# Fitting a nanobody to a cold-shock domain

A tryptophan lies on a strand of the target, a CSD (cold-shock domain)-containing protein, in a patch of aromatic rings bordered by lysines. The binder facing it is a nanobody. All structures and outcomes here are computed predictions, and none has been checked by experiment.

Target: MGERQQGTVKWFNDEKGYGFITPADGGADLFVHFKAIETSGFKALKEGQTVSFVPEQGQKGPQAAQVRPESDA

Starting nanobody: DVQLVESGGGLVNPGGSLRLSCAASGRTVWTIADGWFRQAPGKEREFVVAIDIIDDTDDAVSLEGRFTISRDNAKNTVYLQINSLRPEDTAVYYCASIVRPGSPYVDRPESYDYWGQGTLVTVSS

This is the structural model for those sequences.
């Protein structure tokens, strides 16, 4: 699964640095860790934010890599 | 469906230690958090400790660190180590899991999708 997809942030916990993304295609929600967020500043996301990402299978389940904010919802 | 079964409860002396186990079955995806709650007679269920998907732990400050959660993913089992037991720790202890990413709050019982039936811990007075 190497193709970049789009999704919407379901929630993100700023204090713990992780959350979940709902993919636009309707698949299962994906875990996102703040270290996977590709921004130049503080690595956080907002509920409803549109992002793109590369899905991958993590050891604990599906996760989003190379997460890029695309726009605010 | 996920099923959770607690074990390890029983009668213990004050100052002792006890390790509870929570065996999980039916999991097909990750668990967002595992937690322990307890309910003493006549009281509401209260948060004890949780461990989340990044292995970060949160415990109730009032319990003074006497309760430690750990997880063995190979056995699909979560543990609660209870140290320095006191009579006020007498309660039914429940393990619970968050599987659906509906809420980030691990200290709230309404965030948890699955619950065990509970195991009784009695600390003699």
């Amino acid at each position: 699964m190497g193709e970049r997809q789009q999704g919407t942030v379901k929630w993100f916990n700023d204090e713990k640095g992780y959350g979940f993304i709902t993919p636009a295609d309707g698949g299962a929600d994906l875990f996102v860790h703040f270290k996977a967020i590709e921004t130049s500043g503080f690595k956080a996301l907002k509920e409803g934010q549109t992002v793109s990402f590369v899905p991958e299978q993590g050891q604990k389940g599906p996760q989003a890599a190379q997460v890029r904010p695309e726009s605010d919802a | 469906d996920v099923q959770l079964v607690e074990s390890g409860g029983g009668l213990v002396n004050p100052g002792g230690s006890l390790r509870l186990s929570c065996a999980a079955s039916g999991r097909t995806v990750w668990t967002i958090a595992d937690g322990w709650f307890r309910q003493a007679p006549g009281k509401e269920r209260e948060f004890v400790v949780a461990i989340d998907i990044i292995d970060d732990t949160d415990d109730a400050v009032s319990l003074e660190g006497r309760f430690t959660i750990s997880r063995d993913n190979a056995k699909n089992t979560v543990y609660l180590q209870i140290n320095s037991l006191r009579p006020e720790d007498t309660a039914v202890y429940y393990c619970a899991s968050i599987v659906r990413p509906g809420s980030p709050y691990v200290d709230r019982p309404e965030s948890y999708d699955y619950w065990g039936q509970g195991t009784l811990v009695t600390v003699s007075s």

Numbering runs sequentially along each chain, without an antibody scheme. At the start, the binder's CDR1 loop lies over target Phe20, CDR2 meets target Lys16, Tyr18, Phe31 and Lys60, and CDR3 reaches target Trp11. Each step makes a replacement in the working design, the best binder so far.

## Pro104→Met

Is the Pro104→Met variant predicted to bind less or more avidly than the starting design?

More avidly, and it becomes the working design. In CDR3, proline rests against target Trp11, while methionine keeps that contact and also reaches target Asn13. Its longer, flexible side chain probably covers more of the surface beside the indole ring.

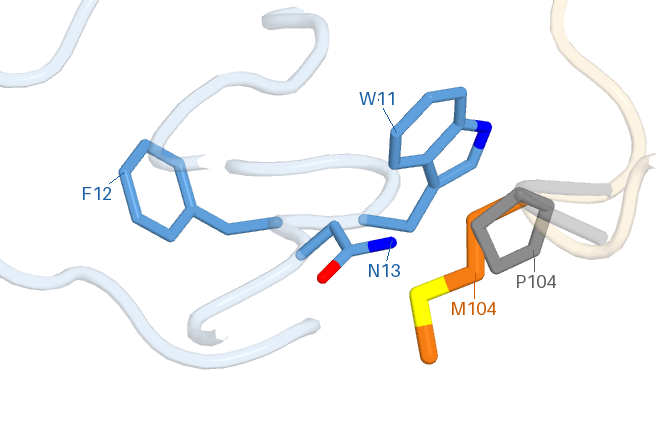
Pro104→Met, with the old side chain gray, the new one orange, and target Trp11, Phe12 and Asn13 blue. These views use one predicted model apiece and draw its polar contacts as dashes; a bond that most other predictions lack is treated as absent in the text.

## Val106→Leu

Does Val106→Leu improve predicted binding?

No, it is predicted to bind worse, so valine stays. Either side chain at this CDR3 position only grazes target Lys16, and the contacts do not explain the loss.

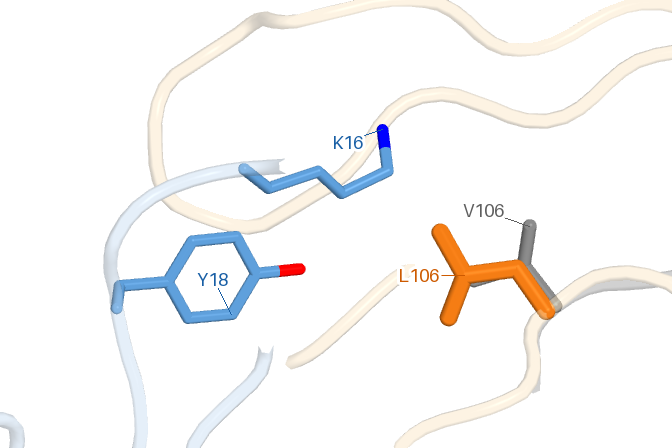
Val106→Leu with target Lys16 and Tyr18.

## Ile32→Tyr

How does Ile32→Tyr alter recognition of the target?

Modelled recognition worsens, and isoleucine is kept. This CDR1 isoleucine sits against target Phe20. Tyrosine adds contact with target Trp11 and Tyr18, including a hydrogen bond to Tyr18, but binder Pro101 loses touch with target Asp29. The larger ring may disturb the neighbouring fit by more than its new contacts repay.

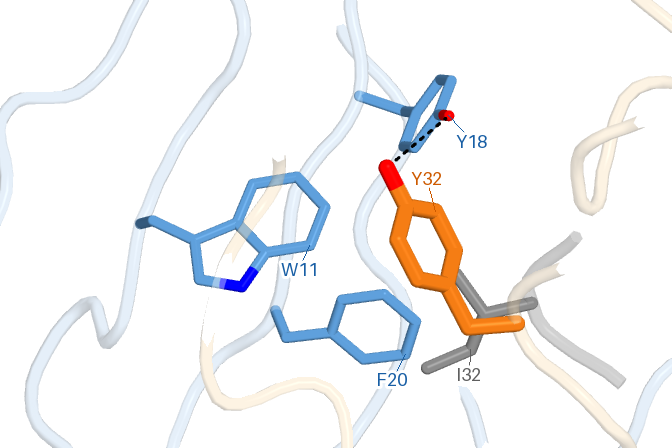
Ile32→Tyr with target Trp11, Tyr18 and Phe20.

## Ile32→Lys

What happens to binding with Ile32→Lys?

Predicted binding gets much weaker, and the replacement is dropped. Isoleucine offers a nonpolar surface to target Phe20, whereas the lysine variant cannot be placed reliably on the target. A flexible, charged chain is probably a poor substitute for a compact, branched one against this ring.

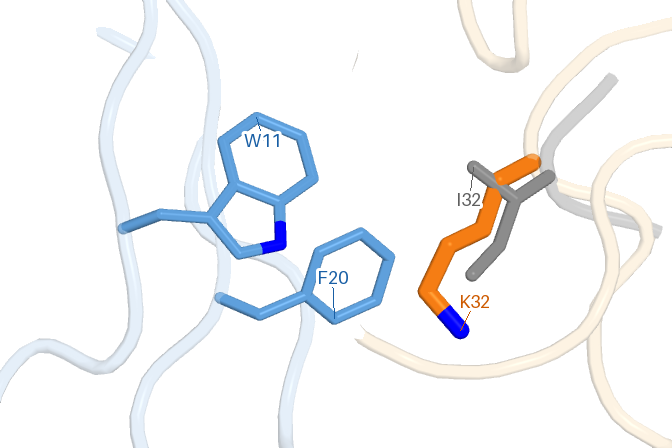
Ile32→Lys with target Trp11 and Phe20.

## Pro101→Thr

Is the nanobody expected to bind better with Pro101→Thr?

No, worse, so proline remains. This CDR3 proline touches target Trp11, Phe20 and Asp29 and makes a backbone hydrogen bond to Trp11. Threonine keeps that bond and adds others to target Lys10 and Asp29, but no longer nestles against Trp11. The polar gains may not compensate for losing proline's rigidity and its fit to the indole.

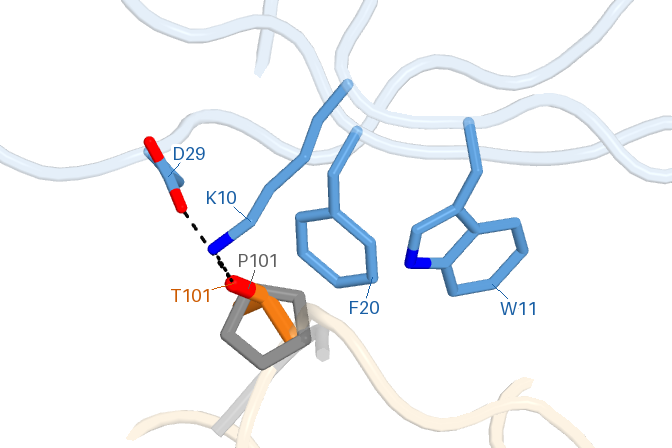
Pro101→Thr with target Lys10, Trp11, Phe20 and Asp29.

## Ile53→Asp

Does the Ile53→Asp variant bind less or more avidly than the working design?

Far less avidly, by prediction, and it is set aside. In CDR2, isoleucine lies against target Tyr18, Phe31 and Lys60, with a backbone hydrogen bond to Lys60. Aspartate yields no dependable arrangement of the complex. Despite the nearby lysine, a short, charged side chain seems unable to replace that nonpolar contact.

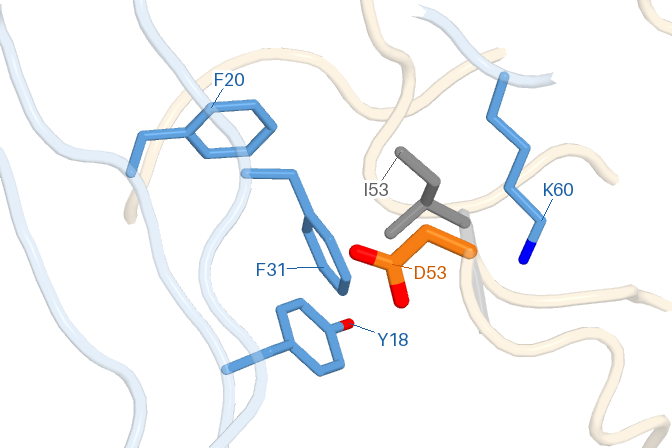
Ile53→Asp with target Tyr18, Phe20, Phe31 and Lys60.

## Pro101→Leu

Does Pro101→Leu make the nanobody bind better?

No, computed binding is far worse, and proline stays. Leucine touches target Lys10, Trp11 and Phe20, but gives up the Asp29 contact and the backbone hydrogen bond to Trp11. Elsewhere, binder Trp30 gains a hydrogen bond to the backbone of target Pro62, while binder Asp58 loses its salt bridge to target Lys16. Such scattered changes suggest that proline helps seat the whole binder.

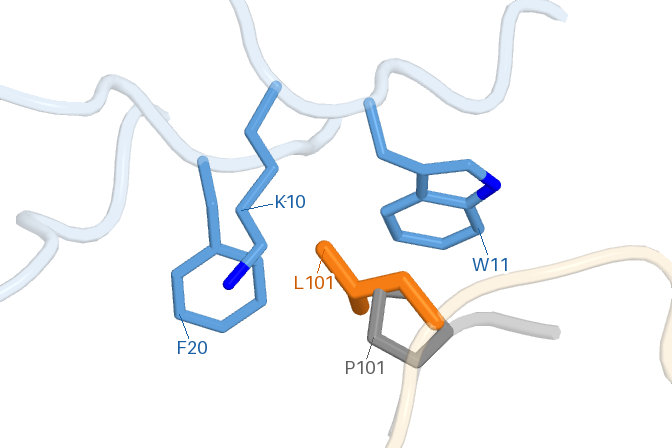
Pro101→Leu with target Lys10, Trp11 and Phe20, the old binder laid onto the new pose.

## Ile53→Arg

How does Ile53→Arg change the way the binder recognises the target?

Predicted recognition is about the same, so isoleucine is retained. Arginine preserves the contacts with target Phe31 and Lys60, backbone hydrogen bond included, but leaves target Tyr18. Binder Trp30 also parts from target Pro62. Arginine's long hydrocarbon stem can plausibly stand in for much of isoleucine, which aspartate is too short to do.

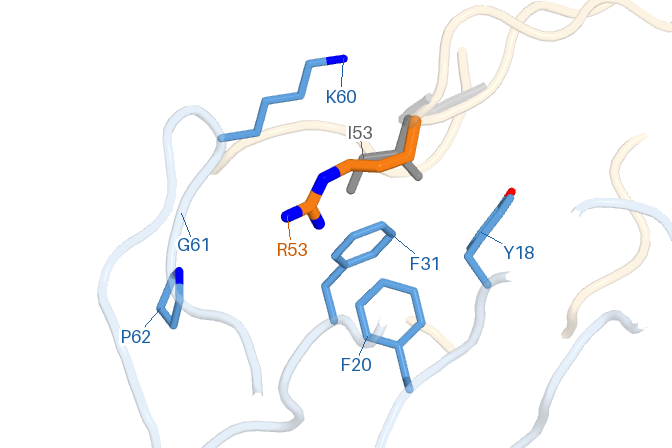
Ile53→Arg with target residues including Tyr18, Phe31 and Lys60.

## Ile54→Pro

What becomes of binding with Ile54→Pro?

It is predicted to weaken sharply, and the working design stands. This CDR2 isoleucine leans on target Tyr18 and Phe31, and with proline the binder has no trustworthy placement. Proline shortens the side chain's reach, removes the backbone NH and restricts the loop, and any of these could spoil the fit.

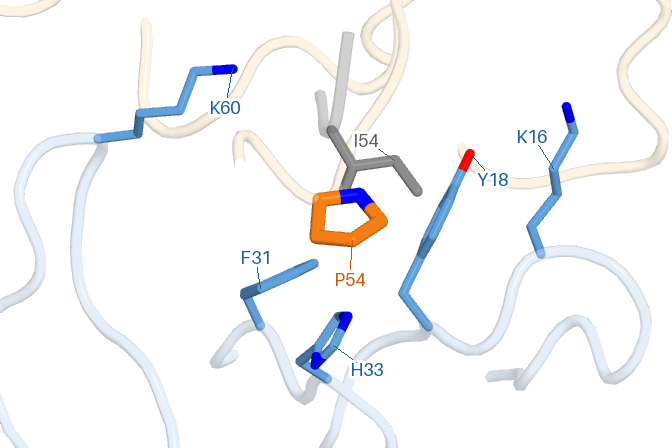
Ile54→Pro with target Lys16, Tyr18, Phe31, His33 and Lys60.

## Ile53→Val

Does the nanobody bind better with Ile53→Val?

No, it is modelled as binding far worse, and isoleucine stays. Valine still meets target Tyr18 and Phe31 and keeps the backbone hydrogen bond to target Lys60, but no longer lies against that lysine. Binder Trp30 gains a hydrogen bond to the backbone of target Pro62. Meanwhile, binder Pro101 loses its bond to target Trp11, and binder Met104 leaves target Asn13. Since arginine is tolerated and the shorter valine and aspartate are not, reach appears to matter here.

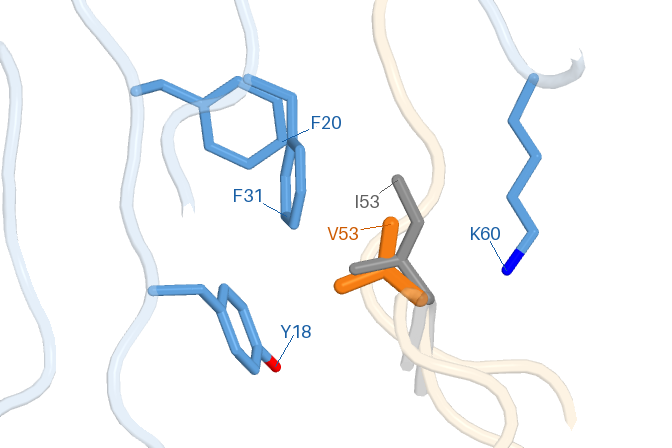
Ile53→Val with target Tyr18, Phe20, Phe31 and Lys60.

## Asp58→Arg

Is the Asp58→Arg variant expected to bind less well than the working design?

Yes, far less well, so aspartate is kept. Binder Asp58 forms a salt bridge with target Lys16, as do its CDR2 neighbours Asp52 and Asp56. The arginine variant's position on the target is uncertain, but reversing the charge probably turns attraction into repulsion.

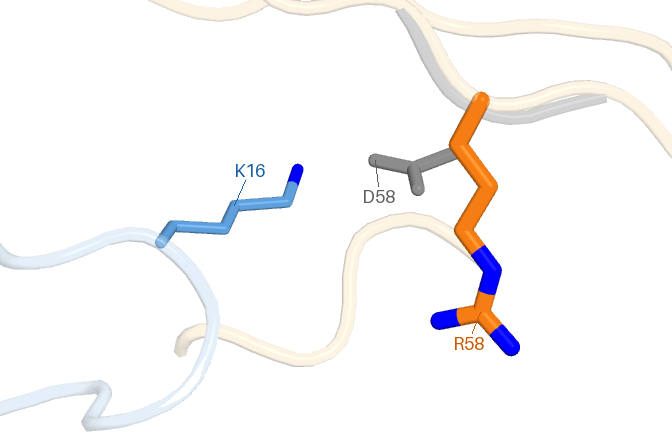
Asp58→Arg with target Lys16, the variant laid onto the earlier design's pose.

## Ser103→Leu

Does the Ser103→Leu variant bind less or more avidly?

Much less avidly in the prediction, and serine remains. This CDR3 serine only brushes target Trp11, and leucine finds no lasting contact. Binder Ile32 gains contact with Trp11, but binder Pro101 loses its hydrogen bond to Trp11 and its contact with target Asp29. Binder Met104 also leaves target Asn13. The bulkier residue may reshape the loop, displacing its neighbours.

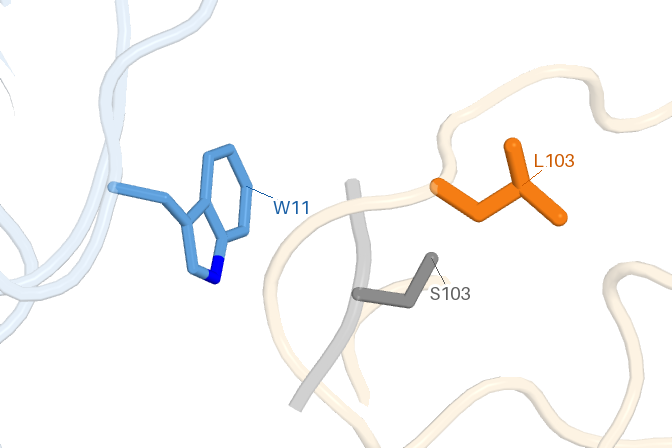
Ser103→Leu with target Trp11.

## Trp30→Arg

Does Trp30→Arg strengthen binding?

Yes, predicted binding goes up, and arginine joins Met104 in the working design. The CDR1 tryptophan lies against target Phe20, Gly61 and Pro62. Arginine leaves Phe20, runs along target Lys60, Gly61 and Pro62, and hydrogen-bonds to the target backbone at Asp29, Lys60 and Pro62. Its guanidinium group is a good donor to backbone carbonyls, which probably suits this edge of the site better than a large ring does.

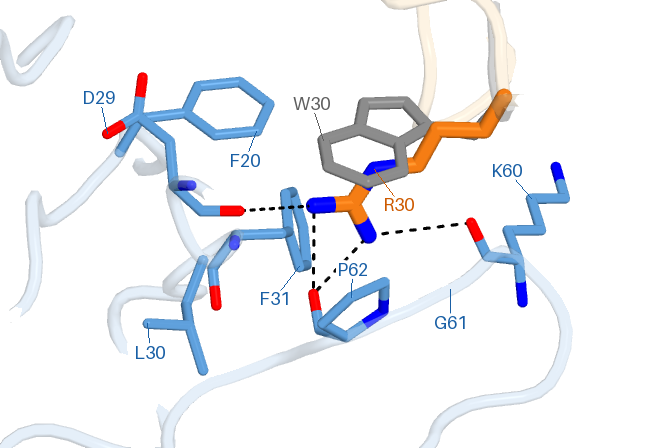
Trp30→Arg with target residues including Phe20, Asp29, Lys60, Gly61 and Pro62.

## Met104→Trp

How does Met104→Trp affect recognition?

Computed recognition worsens greatly, so methionine stays. Methionine spans target Trp11 and Asn13, but the tryptophan variant settles into no credible complex. Although pairing aromatic rings can be favourable, a rigid indole may be too bulky for a spot that accepts proline and methionine.

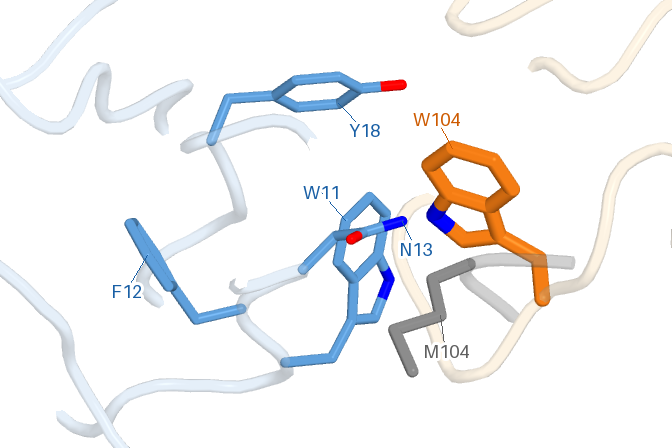
Met104→Trp with target Trp11, Phe12, Asn13 and Tyr18, the variant laid onto the earlier design's pose.

## Ile32→Leu

What does Ile32→Leu do to binding?

Binding is expected to become far weaker, and isoleucine is retained. Isoleucine rests on target Phe20, while the leucine complex is too uncertain for its contacts to be read. The side chains differ only in where they branch. Together with tyrosine and lysine, this suggests that the position depends on shape as well as nonpolar character.

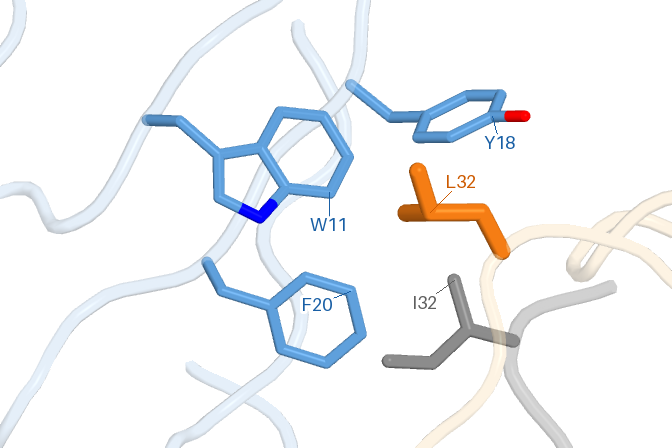
Ile32→Leu with target Trp11, Tyr18 and Phe20.

## Gly102→Ser

Is binding predicted to be better with Gly102→Ser?

Yes, better, and serine is carried forward. Glycine in CDR3 skims target Trp11, and serine makes similarly faint contact with target Lys10 and Trp11. These contacts hardly account for the gain. Serine allows less backbone freedom than glycine, so it may steady the loop.

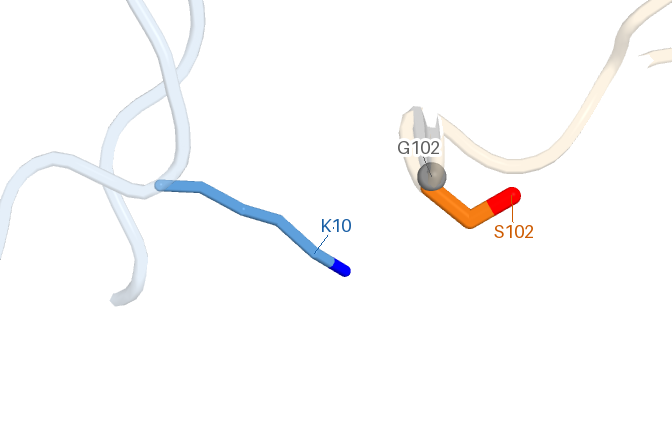
Gly102→Ser with target Lys10.

## Arg100→Gln

Does the Arg100→Gln variant bind less well than the working design?

No, it is predicted to bind about as well, and arginine is left in place. Neither residue at this CDR3 position engages the target consistently. Binder Arg30 recovers a hydrogen bond to the backbone of target Asp29, which the working design now lacks, and loses contact with target Gly61, apparently to little net effect.

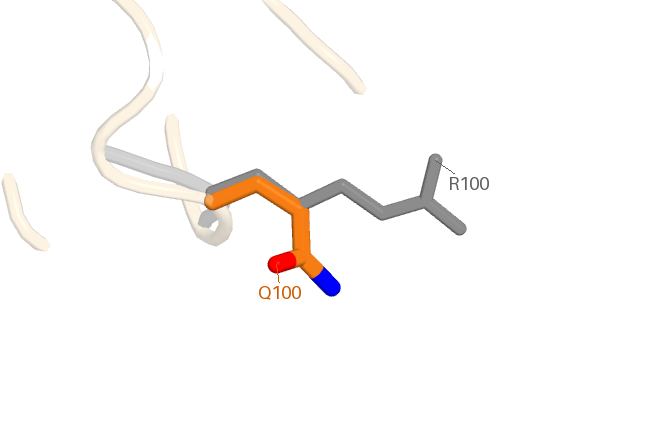
Arg100→Gln, with no target residue near enough to be drawn.

## Pro109→Glu

Does the Pro109→Glu variant bind less or more avidly?

About equally avidly, as modelled, so proline stays. Neither side chain at this CDR3 position keeps in touch with the target. Binder Asp56 fits more closely against target Lys16, while binder Asp55 loses a salt bridge to target Lys60. The added charge is probably too far from those lysines to help.

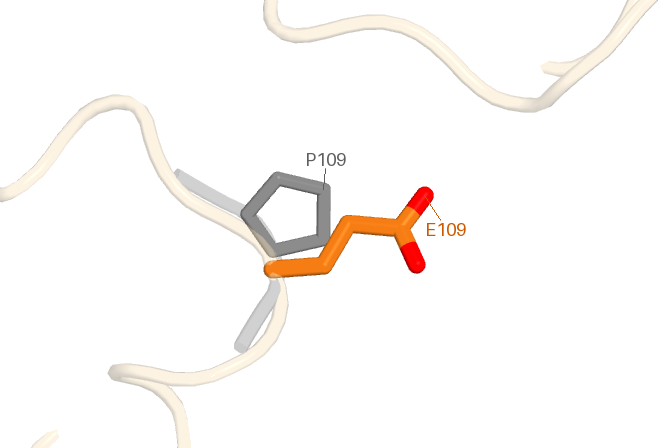
Pro109→Glu, with no target residue near enough to be drawn.

## Trp30→Arg/Gly102→Ser/Pro104→Met

The best design overall carries Trp30→Arg/Gly102→Ser/Pro104→Met. It is predicted to bind far better than the starting nanobody, with moderate confidence in the modelled interface.

Final nanobody: DVQLVESGGGLVNPGGSLRLSCAASGRTVRTIADGWFRQAPGKEREFVVAIDIIDDTDDAVSLEGRFTISRDNAKNTVYLQINSLRPEDTAVYYCASIVRPSSMYVDRPESYDYWGQGTLVTVSS

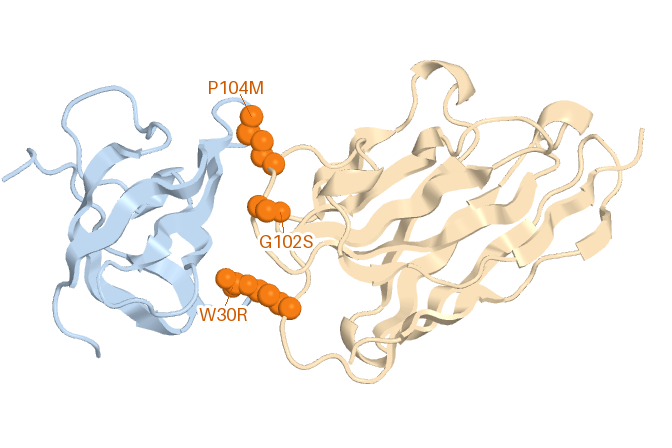
The whole final complex, with the target pale blue, the binder pale orange and the side chains that differ from the start as orange spheres.

## What this target wants from a binder

Over the target's aromatic patch, the predictions favor closely fitted nonpolar side chains. Binder Ile32 meets target Phe20, binder Ile53 and Ile54 cover target Tyr18 and Phe31, and binder Pro101 and Met104 lie against target Trp11. Position 53 seems to need length and also accepts arginine.

Around the rim, they favor polar partners. Binder Asp52, Asp56 and Asp58 pair with target Lys16, and binder Asp55 with target Lys60, although only Asp58 is probed by a replacement. Binder Arg30 donates hydrogen bonds to the target backbone at Lys60 and Pro62. In CDR3, serines at 102 and 103 and valine at 106 are preferred to the alternatives tried, despite little direct contact.

The predictions argue against a positive charge at binder position 58, short side chains at 53, proline at 54, bulk at 103 and a large ring at 104. They also favor leaving binder Ile32 and Pro101 alone. On this surface, even exchanging isoleucine for leucine or valine can carry a large predicted cost.